User: The target is protein E6 of human papillomavirus type 32: MASTSASSQPSTLYQLCKDFGLTLRNLQICCIWCKNHLTSAEAYAYHFKDLHVVWKKGFPYAACAFCLEFYSKVCALRHYDRSAFWHTVEQETGLLLEEQIIRCAICQKPLSPSEKDHHIYNGRHFRFILNRWTGRCTQCRE

The starting design is a 74-residue minibinder: NLYEEGRERIKSMVKLFRENGFDDSADKLQEALDELTEENVEEILKRFEEILTDFPKKHGAGGSSKSPIEEVIN

Where does it sit on E6?

Expert: Binder helices 1 and 3 lie along a helical stretch of the target that presents F66, F70, Y71, V74, L77 and R78. Helix 4 reaches a neighboring surface around target W33, H52 and R132. All structures and binding effects here are computed, and only experiments could confirm them.

User: Binder T53, in helix 3, hydrogen-bonds to target R78. What does T53→M do?

Expert: It ranks far worse than the starting design, which remains the baseline. Methionine lies against target V74 and R78, but it has no hydroxyl, and the lost hydrogen bond or the added bulk may be the cost.

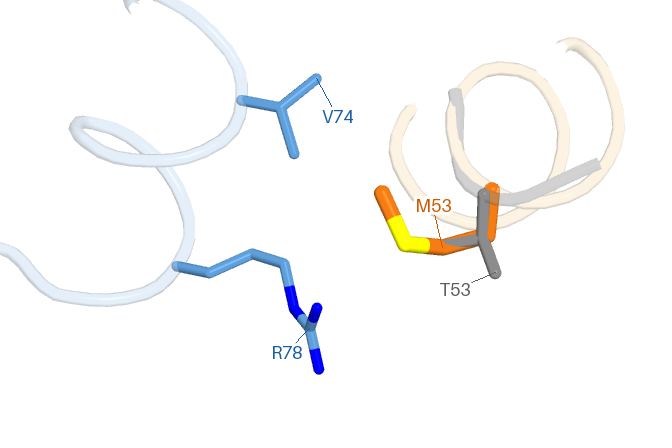
T53→M beside target V74 and R78, with the old side chain gray, the new one orange and target residues blue. Throughout, dashed lines are the polar contacts of just the one model drawn; the text follows the consensus of the predictions, so the two can differ.

User: In the same helix, F55 rests against target F70 and Y71. What about F55→V?

Expert: This substitution is predicted to be very harmful. The variant cannot be placed reliably on the target, plausibly because valine is too short to reach across both aromatic rings.

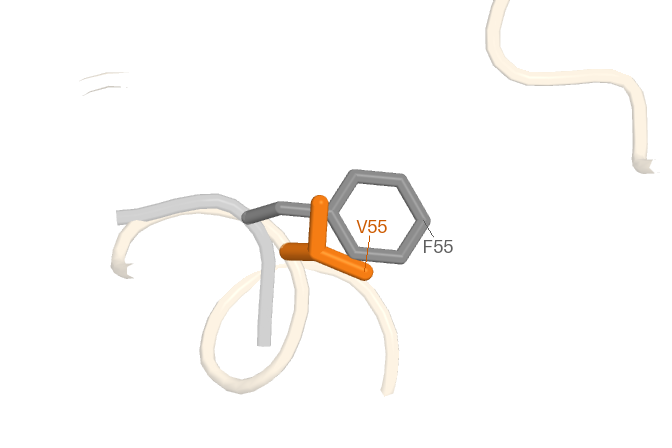
F55→V, with the old binder overlaid on the new pose and no target residue near enough to draw.

User: S12, in helix 1, touches target L77. How does S12→Y fare?

Expert: It scores far below the baseline. Its pose is uncertain, so contacts offer no explanation, though a rigid, bulky ring may fit poorly here.

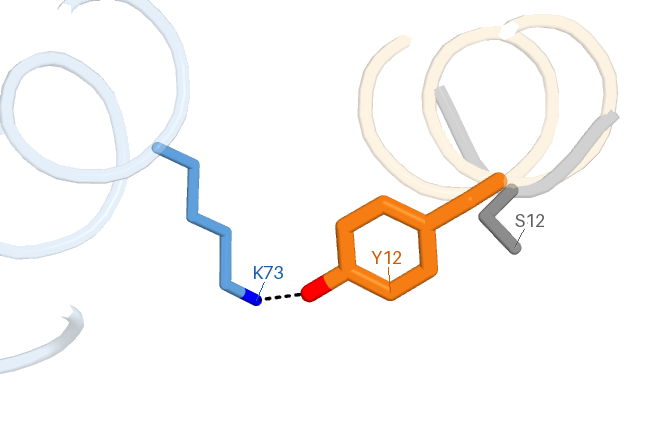
S12→Y near target K73, with the old binder overlaid.

User: What about A61→F, E71→V and V72→I together? Loop residue A61 grazes target W33. In helix 4, E71 forms a salt bridge with target K56, and V72 meets target W33 and Y46.

Expert: The variant ranks about the same and is not kept. F61 meets target I32, W33 and Y71, and V71 meets V54. I72 trades target Y46 for L51 and retains a backbone hydrogen bond to H52. The new nonpolar contacts may just offset losses such as the salt bridge.

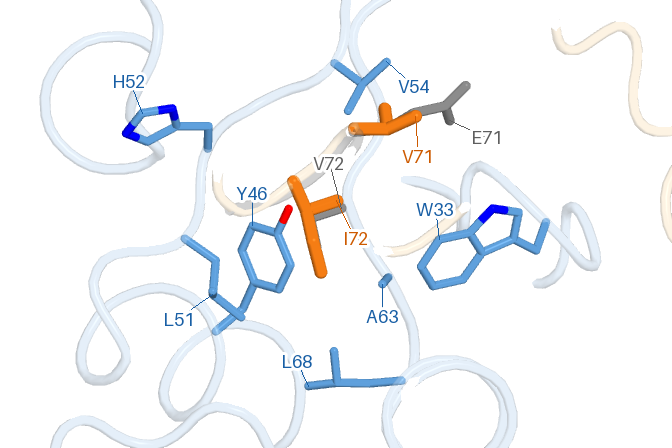
V72→I and E71→V among target W33, Y46, L51, H52 and V54.

User: N20, in helix 1, touches target F66 and F70. What happens with N20→F?

Expert: It outperforms the start in silico and becomes the baseline. The ring keeps both neighbors and also reaches target E69 and K73. It probably covers this aromatic patch better than a small polar amide does.

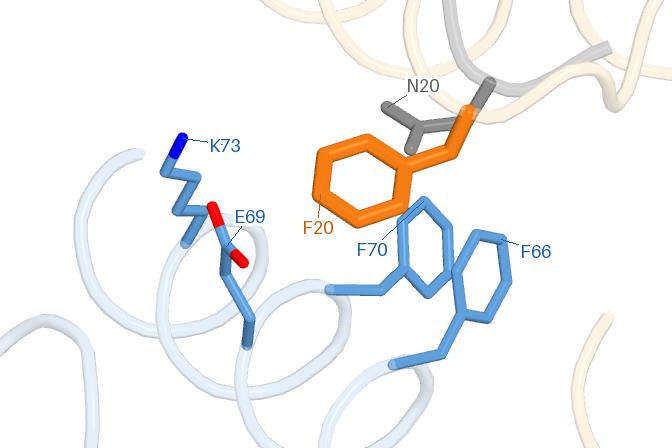
N20→F with target F66, E69, F70 and K73.

User: And F22→Y, E42→D and E71→D? Loop residue F22 contacts target F66 and F70, E42 in helix 3 has no steady partner, and E71 now only brushes target I32, V54 and K56.

Expert: The set is predicted to be harmless but brings no gain, so the baseline stays. Y22 keeps target F70 but loses F66, D42 still has no partner, and D71 skims V54. These conservative changes seem to preserve the chemistry.

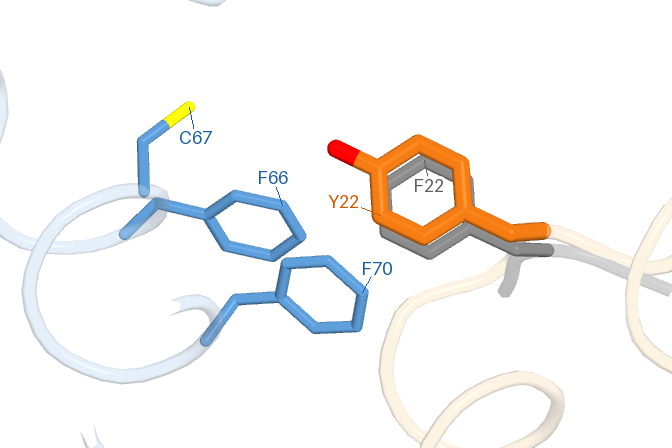
F22→Y with target F66, C67 and F70.

User: S67, in a loop, lightly touches target C75, H79 and L130. What does S67→V do?

Expert: It scores level with the baseline and is set aside. Valine sits against target I32, V54 and K56, with a backbone hydrogen bond to W33. Binder P68 loses target W33 and Y71, however, which suggests an even trade.

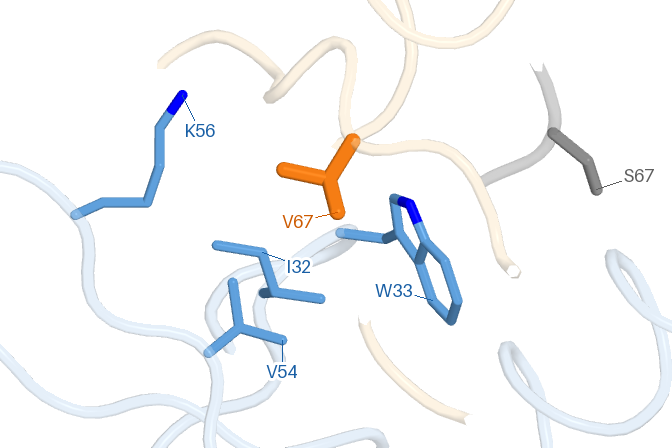
S67→V with target I32, W33, V54 and K56, and the old binder overlaid.

User: How about G6→A, S12→K and F22→Y? G6, in helix 1, has no steady contact, while S12 touches target L77, and F22 touches target F66 and F70.

Expert: This variant ranks slightly better, and all three substitutions carry forward. Their contacts are unchanged, while binder E71 regains its salt bridge to target K56. Alanine may steady the helix, and flexible lysine may fit where tyrosine does not, but no single change can take the credit.

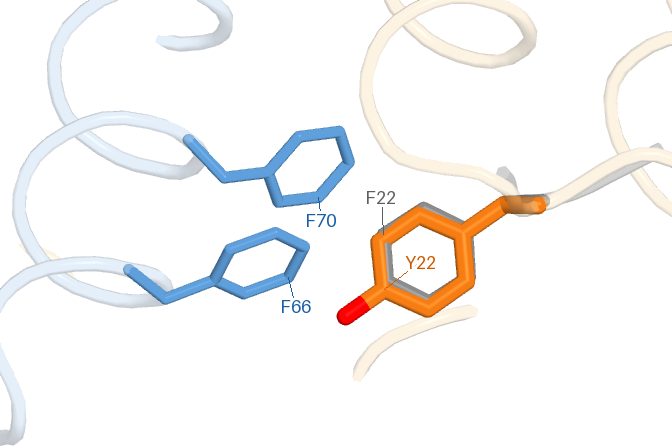
F22→Y with target F66 and F70.

User: F20 contacts target F66, E69, F70 and K73. What if it reverts, F20→N?

Expert: That is expected to hurt badly, so F20 stays. No reliable pose emerges, consistent with the ring helping to anchor this version of the binder.

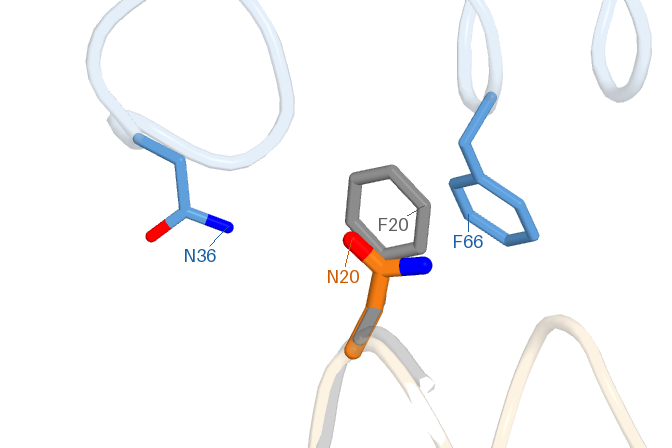
F20→N near target N36 and F66, with the old binder overlaid.

User: P56, in helix 3, makes only glancing contact with target Y71. What about P56→E?

Expert: It is predicted to be slightly helpful and joins the baseline. Glutamate forms a salt bridge with target R78, and removing proline may also favor the helix. Losses elsewhere, including binder F20's contact with target K73, may limit the gain.

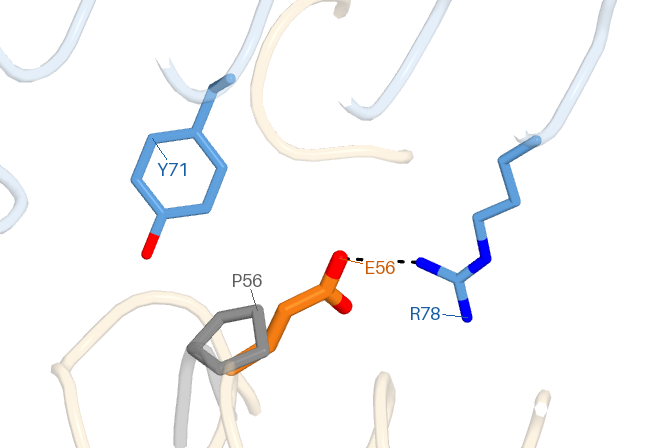
P56→E with target Y71 and R78.

User: Suppose F20→N comes with L45→H and E49→D. F20 touches target F66, E69 and F70. In helix 3, L45 has no steady partner and E49 pairs with target R78.

Expert: The combination ranks about level and is not adopted. N20 keeps only target F70, while D49 retains the salt bridge and adds a backbone hydrogen bond to R78. Binder M13 and F48 also reach that arginine. These contacts, or the presence of E56, may make the ring at 20 less necessary than before.

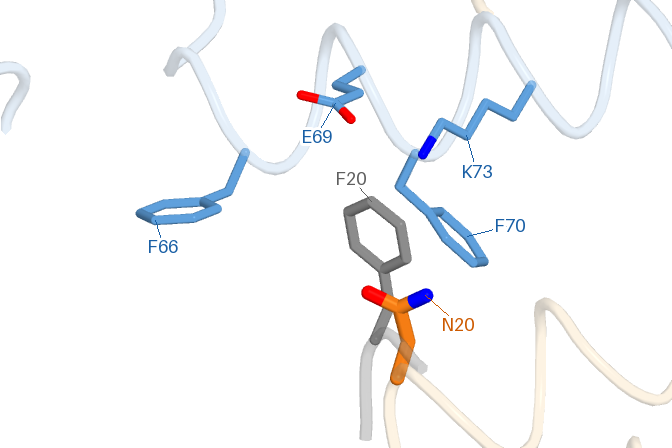
F20→N with target F66, E69, F70 and K73.

User: What of F20→E, E70→M and N74→Q? F20 sits on that same patch, binder E70 in helix 4 touches target L130, and the terminal N74 hydrogen-bonds to target H52.

Expert: Together they are expected neither to help nor to hurt, leaving the baseline in place. E20 still lies against target F66 and F70, M70 keeps L130, and Q74 only grazes H52. Glutamate's methylene groups may partly stand in for the ring.

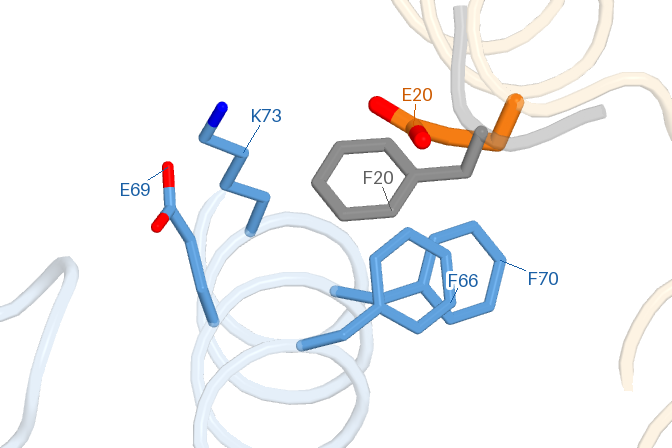
F20→E with target F66, E69, F70 and K73.

User: E56 forms a salt bridge with target R78. How does E56→D compare?

Expert: It scores about the same, and E56 stays. Aspartate keeps the bridge, so charge appears to matter more than length here.

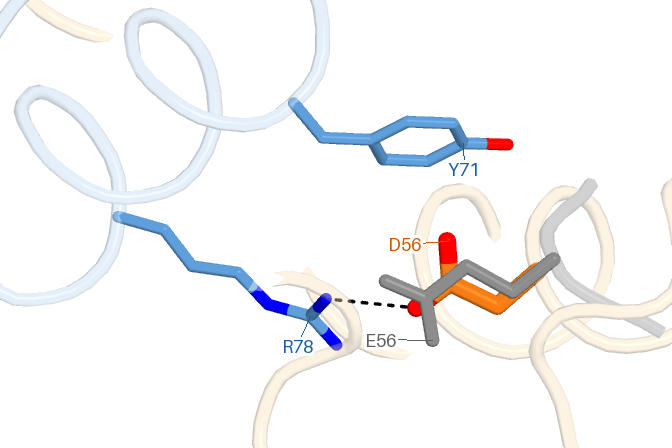
E56→D with target Y71 and R78.

User: H59, in helix 3, brushes target W33 and Y71. And H59→M?

Expert: The substitution is predicted to be harmless, with no gain to carry forward. Methionine touches the same rings just as lightly, suggesting a peripheral position.

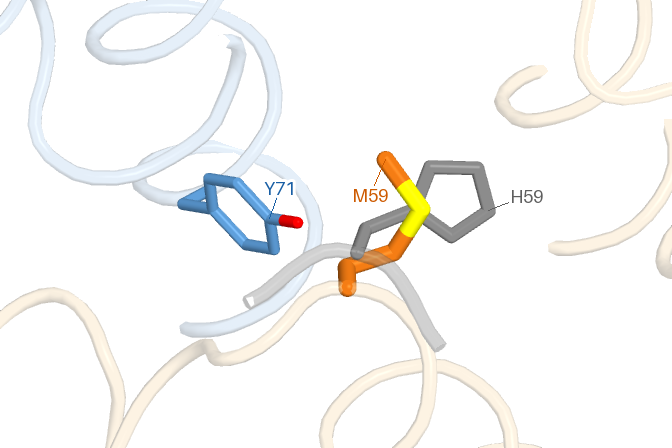
H59→M beside target Y71.

User: What about F17→I, P68→R and N74→Y? F17 in helix 1 meets target F70, P68 in helix 4 meets target W33 and Y71, and N74 bonds to target H52.

Expert: This variant underperforms in silico and is dropped. I17 keeps target F70, and Y74 switches to R132. R68 contacts target I32, W33 and V54 but brings its positive charge close to K56. That repulsion could contribute, as could binder F55 losing target Y71.

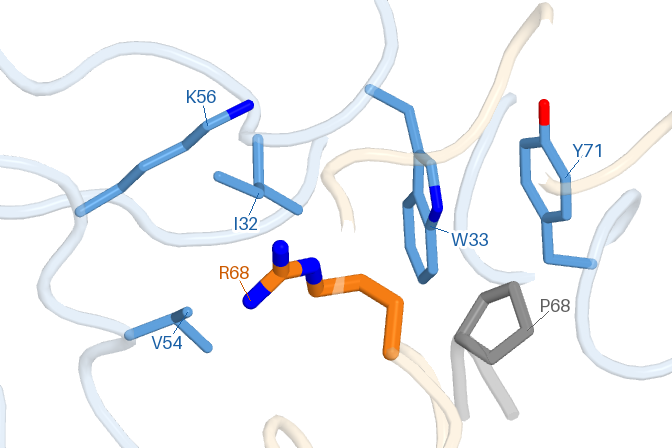
P68→R among target I32, W33, V54, K56 and Y71.

User: And M13→V, P68→I and I73→N? M13 in helix 1 touches target V74 and L77, P68 touches target W33 and Y71, and I73 in helix 4 touches target R103 and R132.

Expert: The set ranks far worse. V13 loses target V74, I68 trades Y71 for I32, and N73 hydrogen-bonds to R103 and Q108 but leaves R132. Binder I69 and V72 also lose contacts. The new hydrogen bonds apparently cannot repay the lost packing, though the three effects cannot be separated.

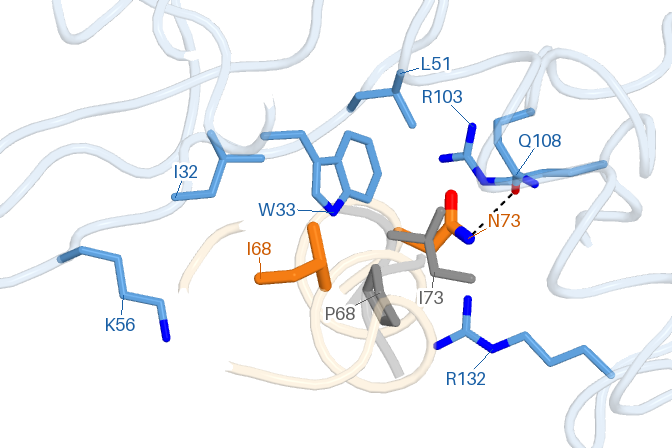
I73→N and P68→I with target I32, W33, R103, Q108 and R132.

User: Y22 rests against target F66 and F70. What does Y22→V do?

Expert: It scores slightly below the baseline. Valine keeps only target F70. Other variants lose this F66 contact at no cost, so the smaller side chain's poorer coverage of the patch is a likelier reason.

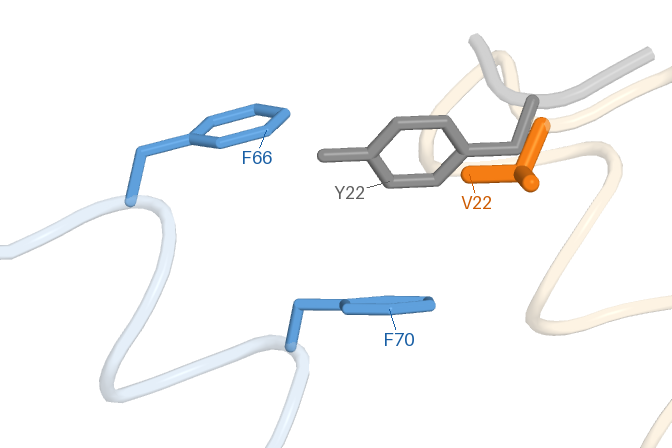
Y22→V with target F66 and F70.

User: Which design comes out best overall?

Expert: The one carrying G6→A, S12→K, N20→F, F22→Y and P56→E ranks far better than the start and has a confidently predicted interface: NLYEEARERIKKMVKLFREFGYDDSADKLQEALDELTEENVEEILKRFEEILTDFEKKHGAGGSSKSPIEEVIN

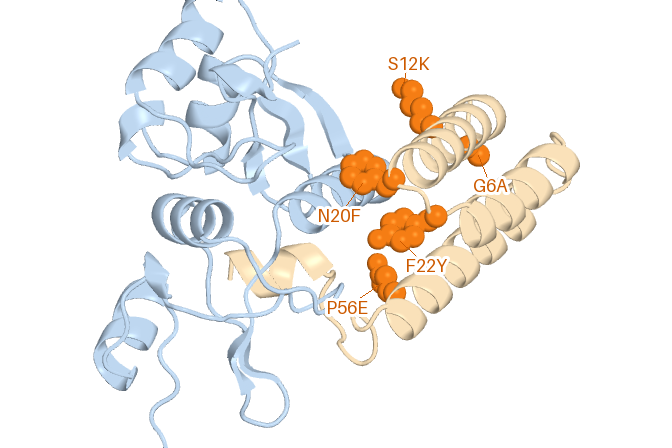
The final complex, with the target pale blue, the binder pale orange and side chains that differ from the start as orange spheres.

User: What does this target want from a binder?

Expert: The predictions favor aromatic side chains at binder positions 20, 22 and 55, covering target F66, F70 and Y71. Phenylalanine at 20 gives the clearest single gain, although polar residues are tolerated there in some combinations. Near target R78, they favor acids at binder 49 and 56, of either length, and threonine over methionine at 53.

They also favor keeping nonpolar M13 against target V74 and L77, P68 against W33 and Y71, and I73 against R103 and R132, though that evidence comes from combined substitutions. Binder positions 59, 67 and 71 look permissive. The changes to avoid are shrinking F55 to valine, placing tyrosine at 12 and, less certainly, putting a positive charge at 68, beside target K56.